# Designing a minibinder against a THUMP domain protein

The target is a THUMP domain-containing protein from Thermoprotei, and the binder is a 79-residue minibinder.

Target sequence: MGFNLMITHEPGLENYRFILAKLRSAGLNHVLVDKGPSVILLRVEDPYGFTSRLREIAGEIQVVYRVIPVDSVVDPYVEVVAEKARELAEERIPRDRTYRVTLHGRLYWLETRLPAHTMDAVRIIAEKIDRPVSLTNPDYLVYVRSVKLYHRRRYAAVTVTAPSNILTLKSEKP

Starting binder sequence: DDLSEDLLALLREDNFDDKLSNGDFLDFFTPEEFERAEKFMIEKLGISPELFDSKDGQSGKDYAILFQGFIAFIKKLRQ

Folding the sequences together gives this model.
């Protein structure tokens, strides 16, 4: 019963309600799994197809920052994320294709539970992936989103896919 | 000297240092801005040109060096 789609959006309960109403009026079937500040977590039948459908109506949902199909959900520990990312990369990235890591949010060290600096977390994740890296023109993204939800719930969403499969409508603002 | 609107917006952020830790900033570079960054990293930071001249991409071992170089470039632009 986990989520397989993440929507990030402009802050405000009104924007959250608007997005859900828009999904319903567009006939986009979904189950709301959870939400947090500026984040909506859904279960949908086909997360990549769902994202494509949302791209078609992007002009109607301009409060959305990103729509991210989620391949796997794990606890937000660097070591756990790195192993999951390794598994997905081996499965999804052809040996001669490149990737880049994108990490949004905070990961933690498994043993100490202390927060990891982003540079350290990204390095550990990249070191486990046996594929060539391109920071400037990757064929695939290893996209990691650590989210803090209400009631102290935290998850790491891990996705390995072509950049074109993640919908970005605008850069996230503070 | 002309920067993309997305990169200019990043440079103006009040929480600039927090945005760099995100890692998303690389999404906002144009090819020309990447080329400028690589030149800066080679000429000013002394990063080996061999790290940029790879037909199969860079290695995971070089990831942090290159990433930190891009961060240094962005910080230089802000000054």
């Amino acid at each position: 019963m986990g989520f397989n789609l993440m929507i990030t959006h402009e802050p405000g309960l009104e924007n959250y309600r608007f997005i859900l109403a828009k999904l319903r009026s567009a006939g986009l079937n979904h189950v709301l799994v959870d939400k947090g500040p500026s984040v909506i977590l859904l279960r949908v039948e086909d997360p990549y197809g769902f994202t494509s459908r949302l791209r078609e109506i992007a002009g109607e949902i301009q409060v959305v920052y990103r729509v991210i199909p989620v391949d796997s959900v794990v606890d937000p520990y660097v070591e756990v994320v790195a192993e999951k990312a390794r598994e997905l990369a081996e499965e999804r990235i052809p040996r001669d294709r490149t990737y880049r890591v994108t990490l949004h949010g905070r990961l933690y060290w498994l043993e100490t539970r202390l927060p990891a600096h982003t540079m350290d977390a990204v390095r550990i994740i990249a070191e486990k992936i046996d594929r060539p890296v391109s920071l400037t023109n990757p064929d695939y993204l290893v996209y990691v989103r650590s989210v803090k939800l209400y009631h102290r719930r935290r998850y790491a969403a891990v996705t390995v896919t072509a950049p074109s499969n993640i919908l970005t409508l605008k850069s996230e603002k503070p | 000297d002309d920067l993309s609107e997305d990169l200019l917006a990043l440079l103006r952020e009040d929480n600039f240092d927090d945005k760099l830790s995100n890692g998303d900033f690389l999404d906002f570079f144009t090819p020309e801005e990447f080329e400028r960054a690589e030149k800066f990293m080679i000429e000013k930071l002394g990063i080996s040109p061999e790290l940029f001249d790879s037909k199969d991409g860079q290695s995971g071992k070089d990831y942090a060096i290159l990433f930190q170089g891009f961060i240094a470039f962005i910080k230089k632009l802000r000054q």

THUMP domains are best known as RNA-binding modules in RNA-modifying enzymes. The site considered here combines a helix (Thr118 to Glu127), a strand (Tyr99 to His104) and a loop (Ile129 to Thr136), with Arg66, Arg95, Arg106, Glu172 and Pro174 around them. It mixes greasy side chains, such as Met119, Val122, Val133 and Leu135, with many arginines.

Every structure and every verdict below is computed, not measured in a laboratory. The starting binder has no reliably modelled placement on the target, and it serves as the first template.

## 1. Asp24, Leu26 and Tyr63

The first design carries p.Asp24Asn/p.Leu26Lys/p.Tyr63Val. Asp24 and Leu26 sit in helix 3 of the binder and Tyr63 in helix 6. With no dependable pose, none of them has a contact to describe.

The set is predicted to be harmful, and the template stays. The new side chains have no trustworthy placement either, so contacts cannot explain the result.

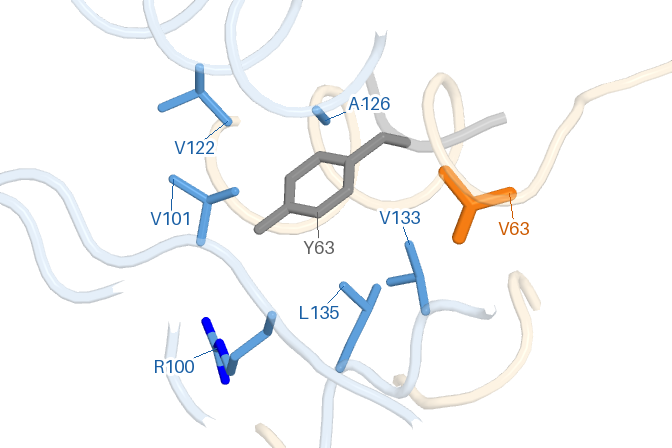
Binder mutation p.Tyr63Val with target residues Arg100, Val101, Val122, Ala126, Val133 and Leu135; old side chain gray, new one orange, target blue. Each close-up shows one of several predicted models, with close polar atoms joined by dashes; the text counts only contacts that most of the models share.

## 2. Asn22, Phe34 and Tyr63

On the same template come p.Asn22Glu/p.Phe34Leu/p.Tyr63Phe, in helices 2, 4 and 6 of the binder. The old residues again have no reliable contacts.

This design underperforms the template in silico and is set aside. It too lacks a dependable pose, which leaves the cause open, and the three mutations cannot be told apart.

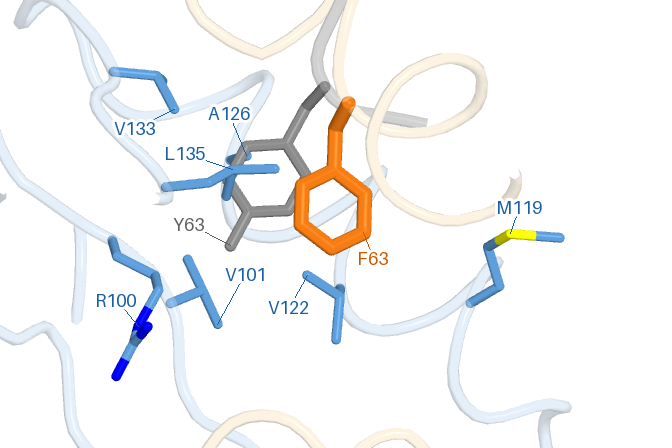
Binder mutation p.Tyr63Phe near target residues Arg100, Val101, Met119, Val122, Ala126, Val133 and Leu135.

## 3. Asp56, Gln58 and Tyr63

The next design has p.Asp56Ala/p.Gln58Tyr/p.Tyr63Ala. Asp56 and Gln58 lie in the binder loop before helix 6, and Tyr63 lies in that helix. No contacts are known for them.

By the score it is inferior, and the starting binder remains the template. With no settled pose before or after, there is no contact to blame.

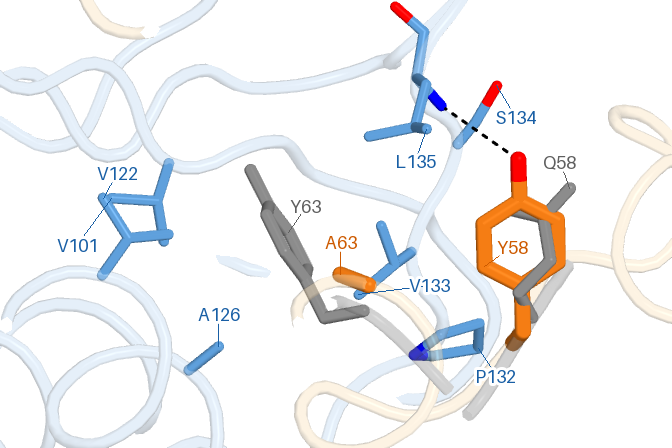
Binder mutations p.Tyr63Ala and p.Gln58Tyr near target residues Val101, Val122, Ala126, Pro132, Val133, Ser134 and Leu135.

## 4. Phe34

Here a single mutation, p.Phe34Ala, replaces a large aromatic side chain in helix 4 of the binder with a very small one. What Phe34 touched is unknown.

The modelled interface improves greatly, and this design becomes the template. A confident pose appears, with Ala34 lying against the target's Thr136. The likely reason is size: the smaller side chain may let helix 4 come close.

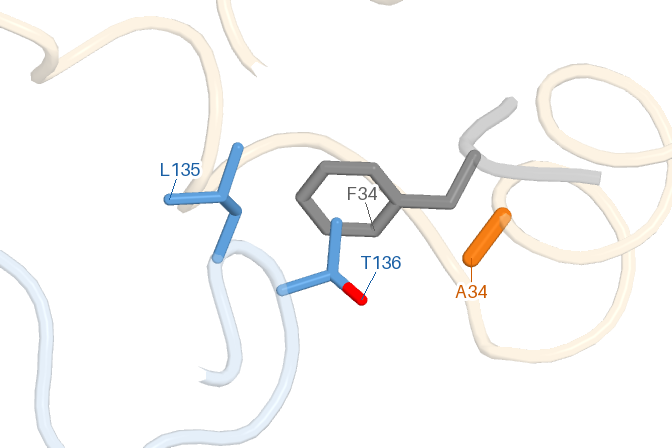
Binder mutation p.Phe34Ala near target residues Leu135 and Thr136.

## 5. Ser48, Lys61 and Phe67

This design combines p.Ser48Pro/p.Lys61Asp/p.Phe67Gln. In the template, Ser48 (a loop) and Lys61 (helix 6) have no lasting contact with the target, while Phe67, also in helix 6, packs against Met119 and Leu135.

The set is predicted to be strongly harmful, so the template is kept. The confident pose disappears. Polar Gln67 is probably a poor substitute for an aromatic ring facing greasy residues, though the other two mutations may contribute.

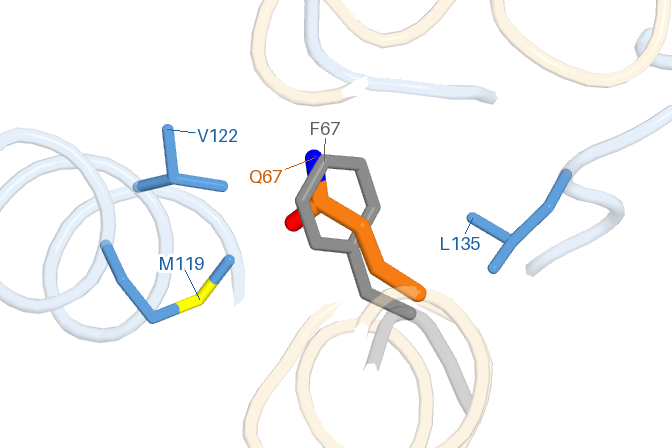
Binder mutation p.Phe67Gln, laid onto the earlier design's pose, near target residues Met119, Val122 and Leu135.

## 6. Asn15 and Leu26

Next come p.Asn15Glu/p.Leu26Phe. The side chain of Asn15, in a binder loop, hydrogen-bonds to the backbone of the target's Glu172. Leu26, in helix 3, packs on Arg100 and Leu135.

The design is far inferior by the score and is not carried forward. Glu15 holds no lasting contact. Phe26 keeps both of Leu26's partners and adds Thr136, but the pose shifts: binder Asn22 loses its backbone pairing with Leu103, and Phe67 leaves Leu135. The bulkier Phe26 may drive the shift, but the pair cannot be separated.

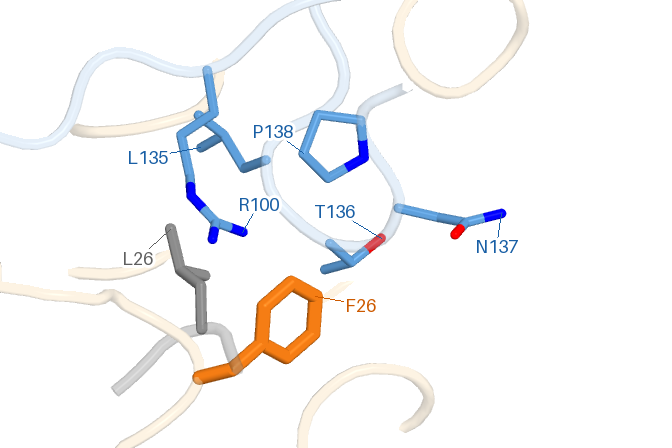
Binder mutation p.Leu26Phe near target residues Arg100, Leu135, Thr136, Asn137 and Pro138.

## 7. Gln58, Ala64 and Phe70

The mutations are p.Gln58Ile/p.Ala64Ile/p.Phe70His. Gln58 pairs backbone to backbone with the target's Val133. In helix 6, Ala64 packs on Arg123 and Phe70 on Leu135 and Thr136.

The modelled interface deteriorates badly, and the template stands. No confident pose survives. Replacing Phe70 with the more polar histidine may weaken the contact with Leu135, but any of the three could be responsible.

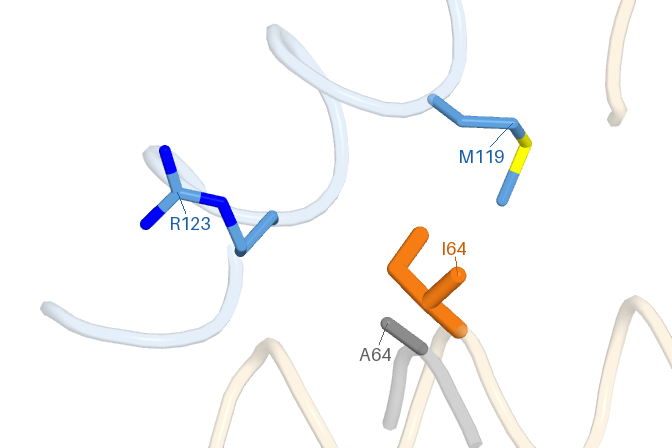
Binder mutation p.Ala64Ile near target residues Met119 and Arg123.

## 8. Phe29

A lone mutation, p.Phe29Tyr, adds one hydroxyl group to a loop residue of the binder. Phe29 packs against the target's Thr136.

It is predicted to be harmful, and phenylalanine stays in the template. Tyr29 still packs on Thr136, so the contacts do not account for the loss.

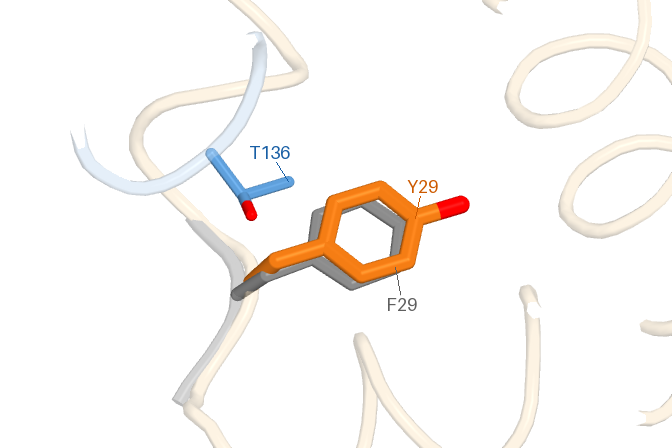
Binder mutation p.Phe29Tyr near target residue Thr136.

## 9. Gln58 and Lys61

This design pairs p.Gln58Ile/p.Lys61Asp, two mutations already seen in other company. Gln58 makes its backbone pairing with Val133, and Lys61 has no steady partner.

It outperforms the template by a wide margin in silico and replaces it. Ile58 now packs on Val133, and Asp61 forms a salt bridge with Arg123, a natural match of opposite charges. Nearby, the backbone of binder Gly60 hydrogen-bonds to Glu127, Tyr63 reaches Tyr99, and Ala64 packs on Met119. The two mutations share the credit.

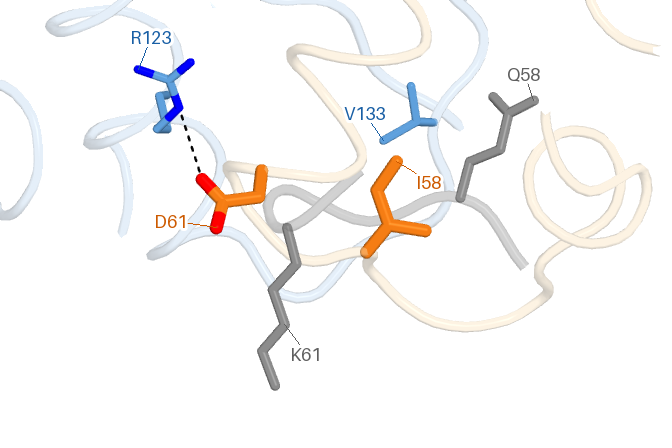
Binder mutations p.Gln58Ile and p.Lys61Asp, with the old binder laid onto the new pose, near target residues Arg123 and Val133.

## 10. Glu13, Ser54 and Ala64

On the new template, p.Glu13Asp/p.Ser54Arg/p.Ala64Gly are tried together. Glu13 (a loop) hydrogen-bonds to the target's Ser171, Ser54 (a loop) grazes Pro132, and Ala64 (helix 6) packs on Met119.

The set is predicted to be harmless, scoring about level, and the template is unchanged. Asp13 loses its contact, Arg54 still only grazes Pro132, and Gly64 has just light contact with Met119 and Arg123. These contacts are probably minor ones, at least as a group.

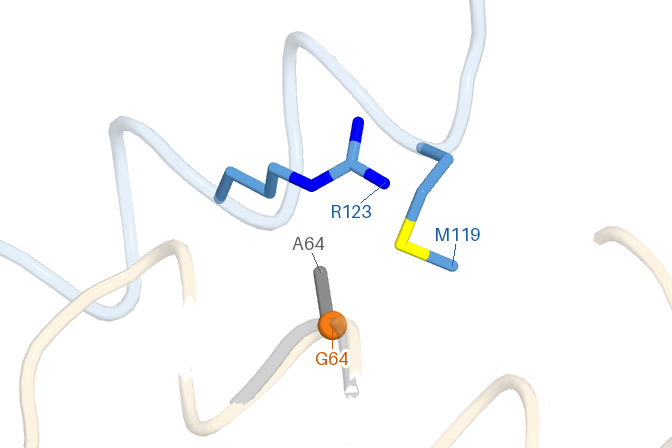
Binder mutation p.Ala64Gly near target residues Met119 and Arg123.

## 11. Glu13, Leu26 and Phe29

Now come p.Glu13Asp/p.Leu26Phe/p.Phe29Lys. Glu13 bonds to Ser171, Leu26 packs on Arg100 and Leu135, and Phe29 packs on Thr136.

The design falls far short of the template by the score and is dropped. Asp13 and Lys29 hold no steady contact. Phe26 keeps Leu26's packing and adds a backbone hydrogen bond to Arg100, yet the pose shifts and binder Asn22 comes away from His104. A charged lysine is a likely misfit where an aromatic ring packed, though Phe26 may matter too.

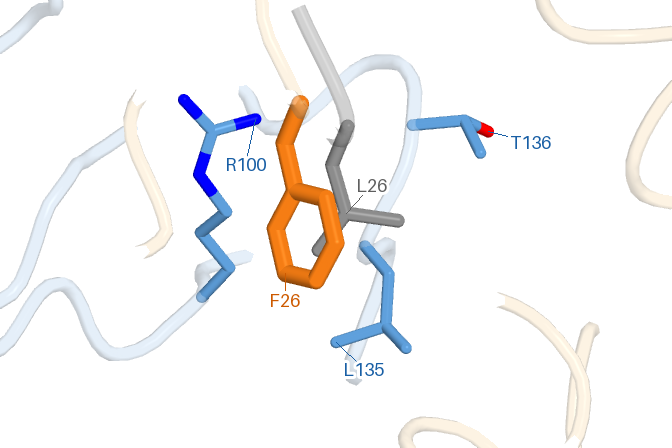
Binder mutation p.Leu26Phe near target residues Arg100, Leu135 and Thr136.

## 12. Phe29

p.Phe29Tyr returns alone, this time on the improved template, where Phe29 again packs on Thr136.

It is predicted to be strongly harmful, and the template holds. Oddly, Tyr29 gains contacts: a hydrogen bond to Arg100 and another from its side chain to the backbone of Leu135, with the Thr136 packing intact. The contacts do not explain the drop.

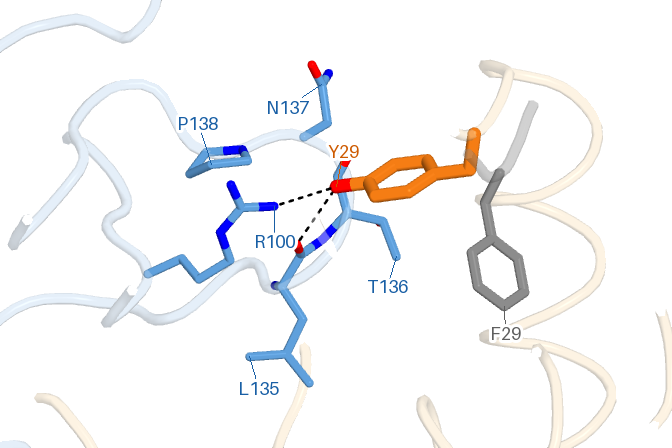
Binder mutation p.Phe29Tyr near target residues Arg100, Leu135, Thr136, Asn137 and Pro138.

## 13. Leu26 and Asp56

This design has p.Leu26Ile/p.Asp56Asn. Leu26 packs on Arg100 and Leu135, while Asp56, in the loop before helix 6, lightly touches Arg95, Arg131 and Pro132.

The modelled interface deteriorates greatly, and neither mutation is kept. Ile26 packs on Leu135 and Thr136 but no longer on Arg100. Asn56 grazes Asp130, Arg131 and Pro132. Losing a negative charge near arginines may hurt, but the change at Leu26 is just as plausible a cause.

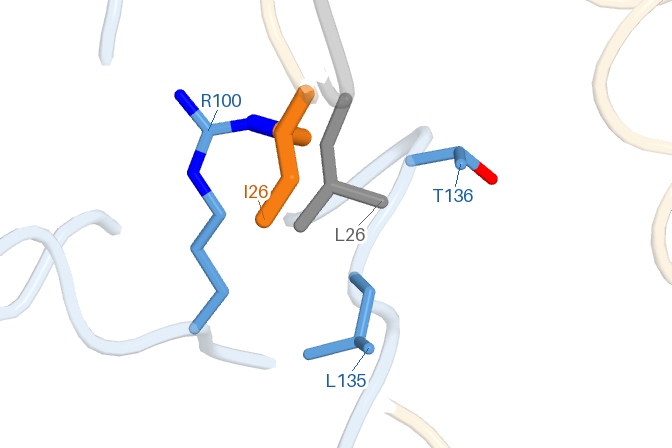
Binder mutation p.Leu26Ile near target residues Arg100, Leu135 and Thr136.

## 14. Asp14, Ser21 and Asn22

The mutations are p.Asp14Glu/p.Ser21Glu/p.Asn22Ser. Asp14 (a loop) has no steady contact. In helix 2, Ser21 grazes Thr118, and Asn22 pairs by backbone with Leu103 and packs on His104.

The set is superior by the score, a clear gain, and becomes the template. Glu21 forms a salt bridge with Arg106, and hydrogen-bonds to and packs on Thr118. Ser22 keeps both of Asn22's contacts, and Glu14 still touches nothing. The new charge pairing is the likeliest source of the gain, though it was not tested alone.

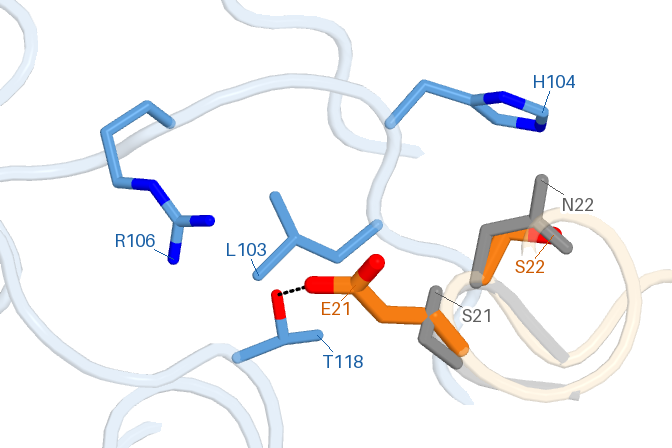
Binder mutations p.Asn22Ser and p.Ser21Glu near target residues Leu103, His104, Arg106 and Thr118.

## 15. Asp56 and Phe70

This design carries p.Asp56Trp/p.Phe70Tyr. Asp56 grazes Arg131 and Pro132, and Phe70, in helix 6, packs on Leu135 and Thr136.

It is far inferior to the template in silico and is rejected. Neither new residue finds a steady contact, the pose shifts, and Glu21 loses its contacts with Arg106 and Thr118. Bulky, uncharged Trp56 may fit poorly beside Arg131, but Tyr70 could equally be at fault.

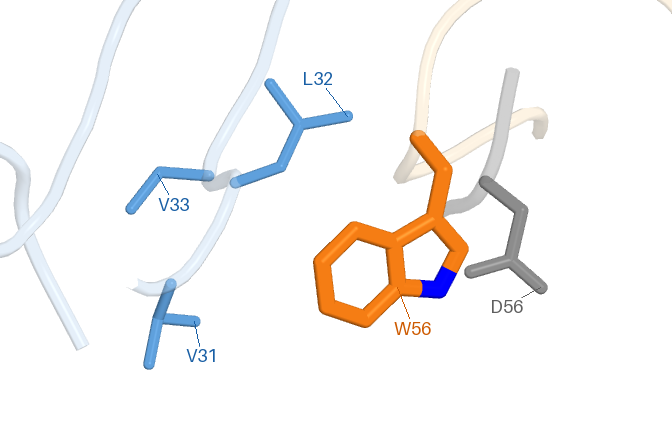
Binder mutation p.Asp56Trp, with the old binder laid onto the new pose, near target residues Val31, Leu32 and Val33.

## The best design

The fourteenth design is the overall best, predicted to be far superior to the starting binder. It combines p.Asp14Glu/p.Ser21Glu/p.Asn22Ser/p.Phe34Ala/p.Gln58Ile/p.Lys61Asp.

Final binder sequence: DDLSEDLLALLREENFDDKLESGDFLDFFTPEEAERAEKFMIEKLGISPELFDSKDGISGDDYAILFQGFIAFIKKLRQ

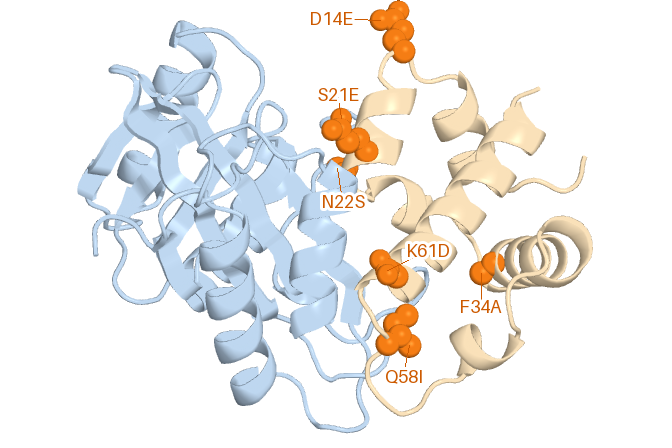
The whole final complex, target pale blue and binder pale orange, with side chains that differ from the start shown as orange spheres.

## What this target wants from a binder

The predictions favor a greasy, aromatic face on helix 6. Tyr63 is its center, packing on Tyr99, Val101, Val122, Ala126, Val133 and Leu135 while its side chain hydrogen-bonds to the backbone of Val101. Phe67 covers Met119 and Leu135, and Phe70 covers Leu135 and Thr136. Every replacement tried at these three positions lost, though always alongside other mutations. Ala64 seems to want a small side chain: glycine was tolerated within a set, while isoleucine was in a set that failed.

Around Thr136, the predictions favor a small Ala34 and an unmodified Phe29. Both have single-mutation support, and tyrosine at position 29 lost twice. Leu26, on Arg100 and Leu135, also looks best left alone, though its replacements were never tested singly.

The target's arginines call for acidic partners: Glu21 for Arg106, Asp24 for Arg66, Asp27 for Arg100 and Asp61 for Arg123. Ile58 adds a greasy contact with Val133. The changes to avoid are polar or charged replacements in the aromatic face, extra bulk where helices sit close, and, more tentatively, loss of the negative charge at Asp56.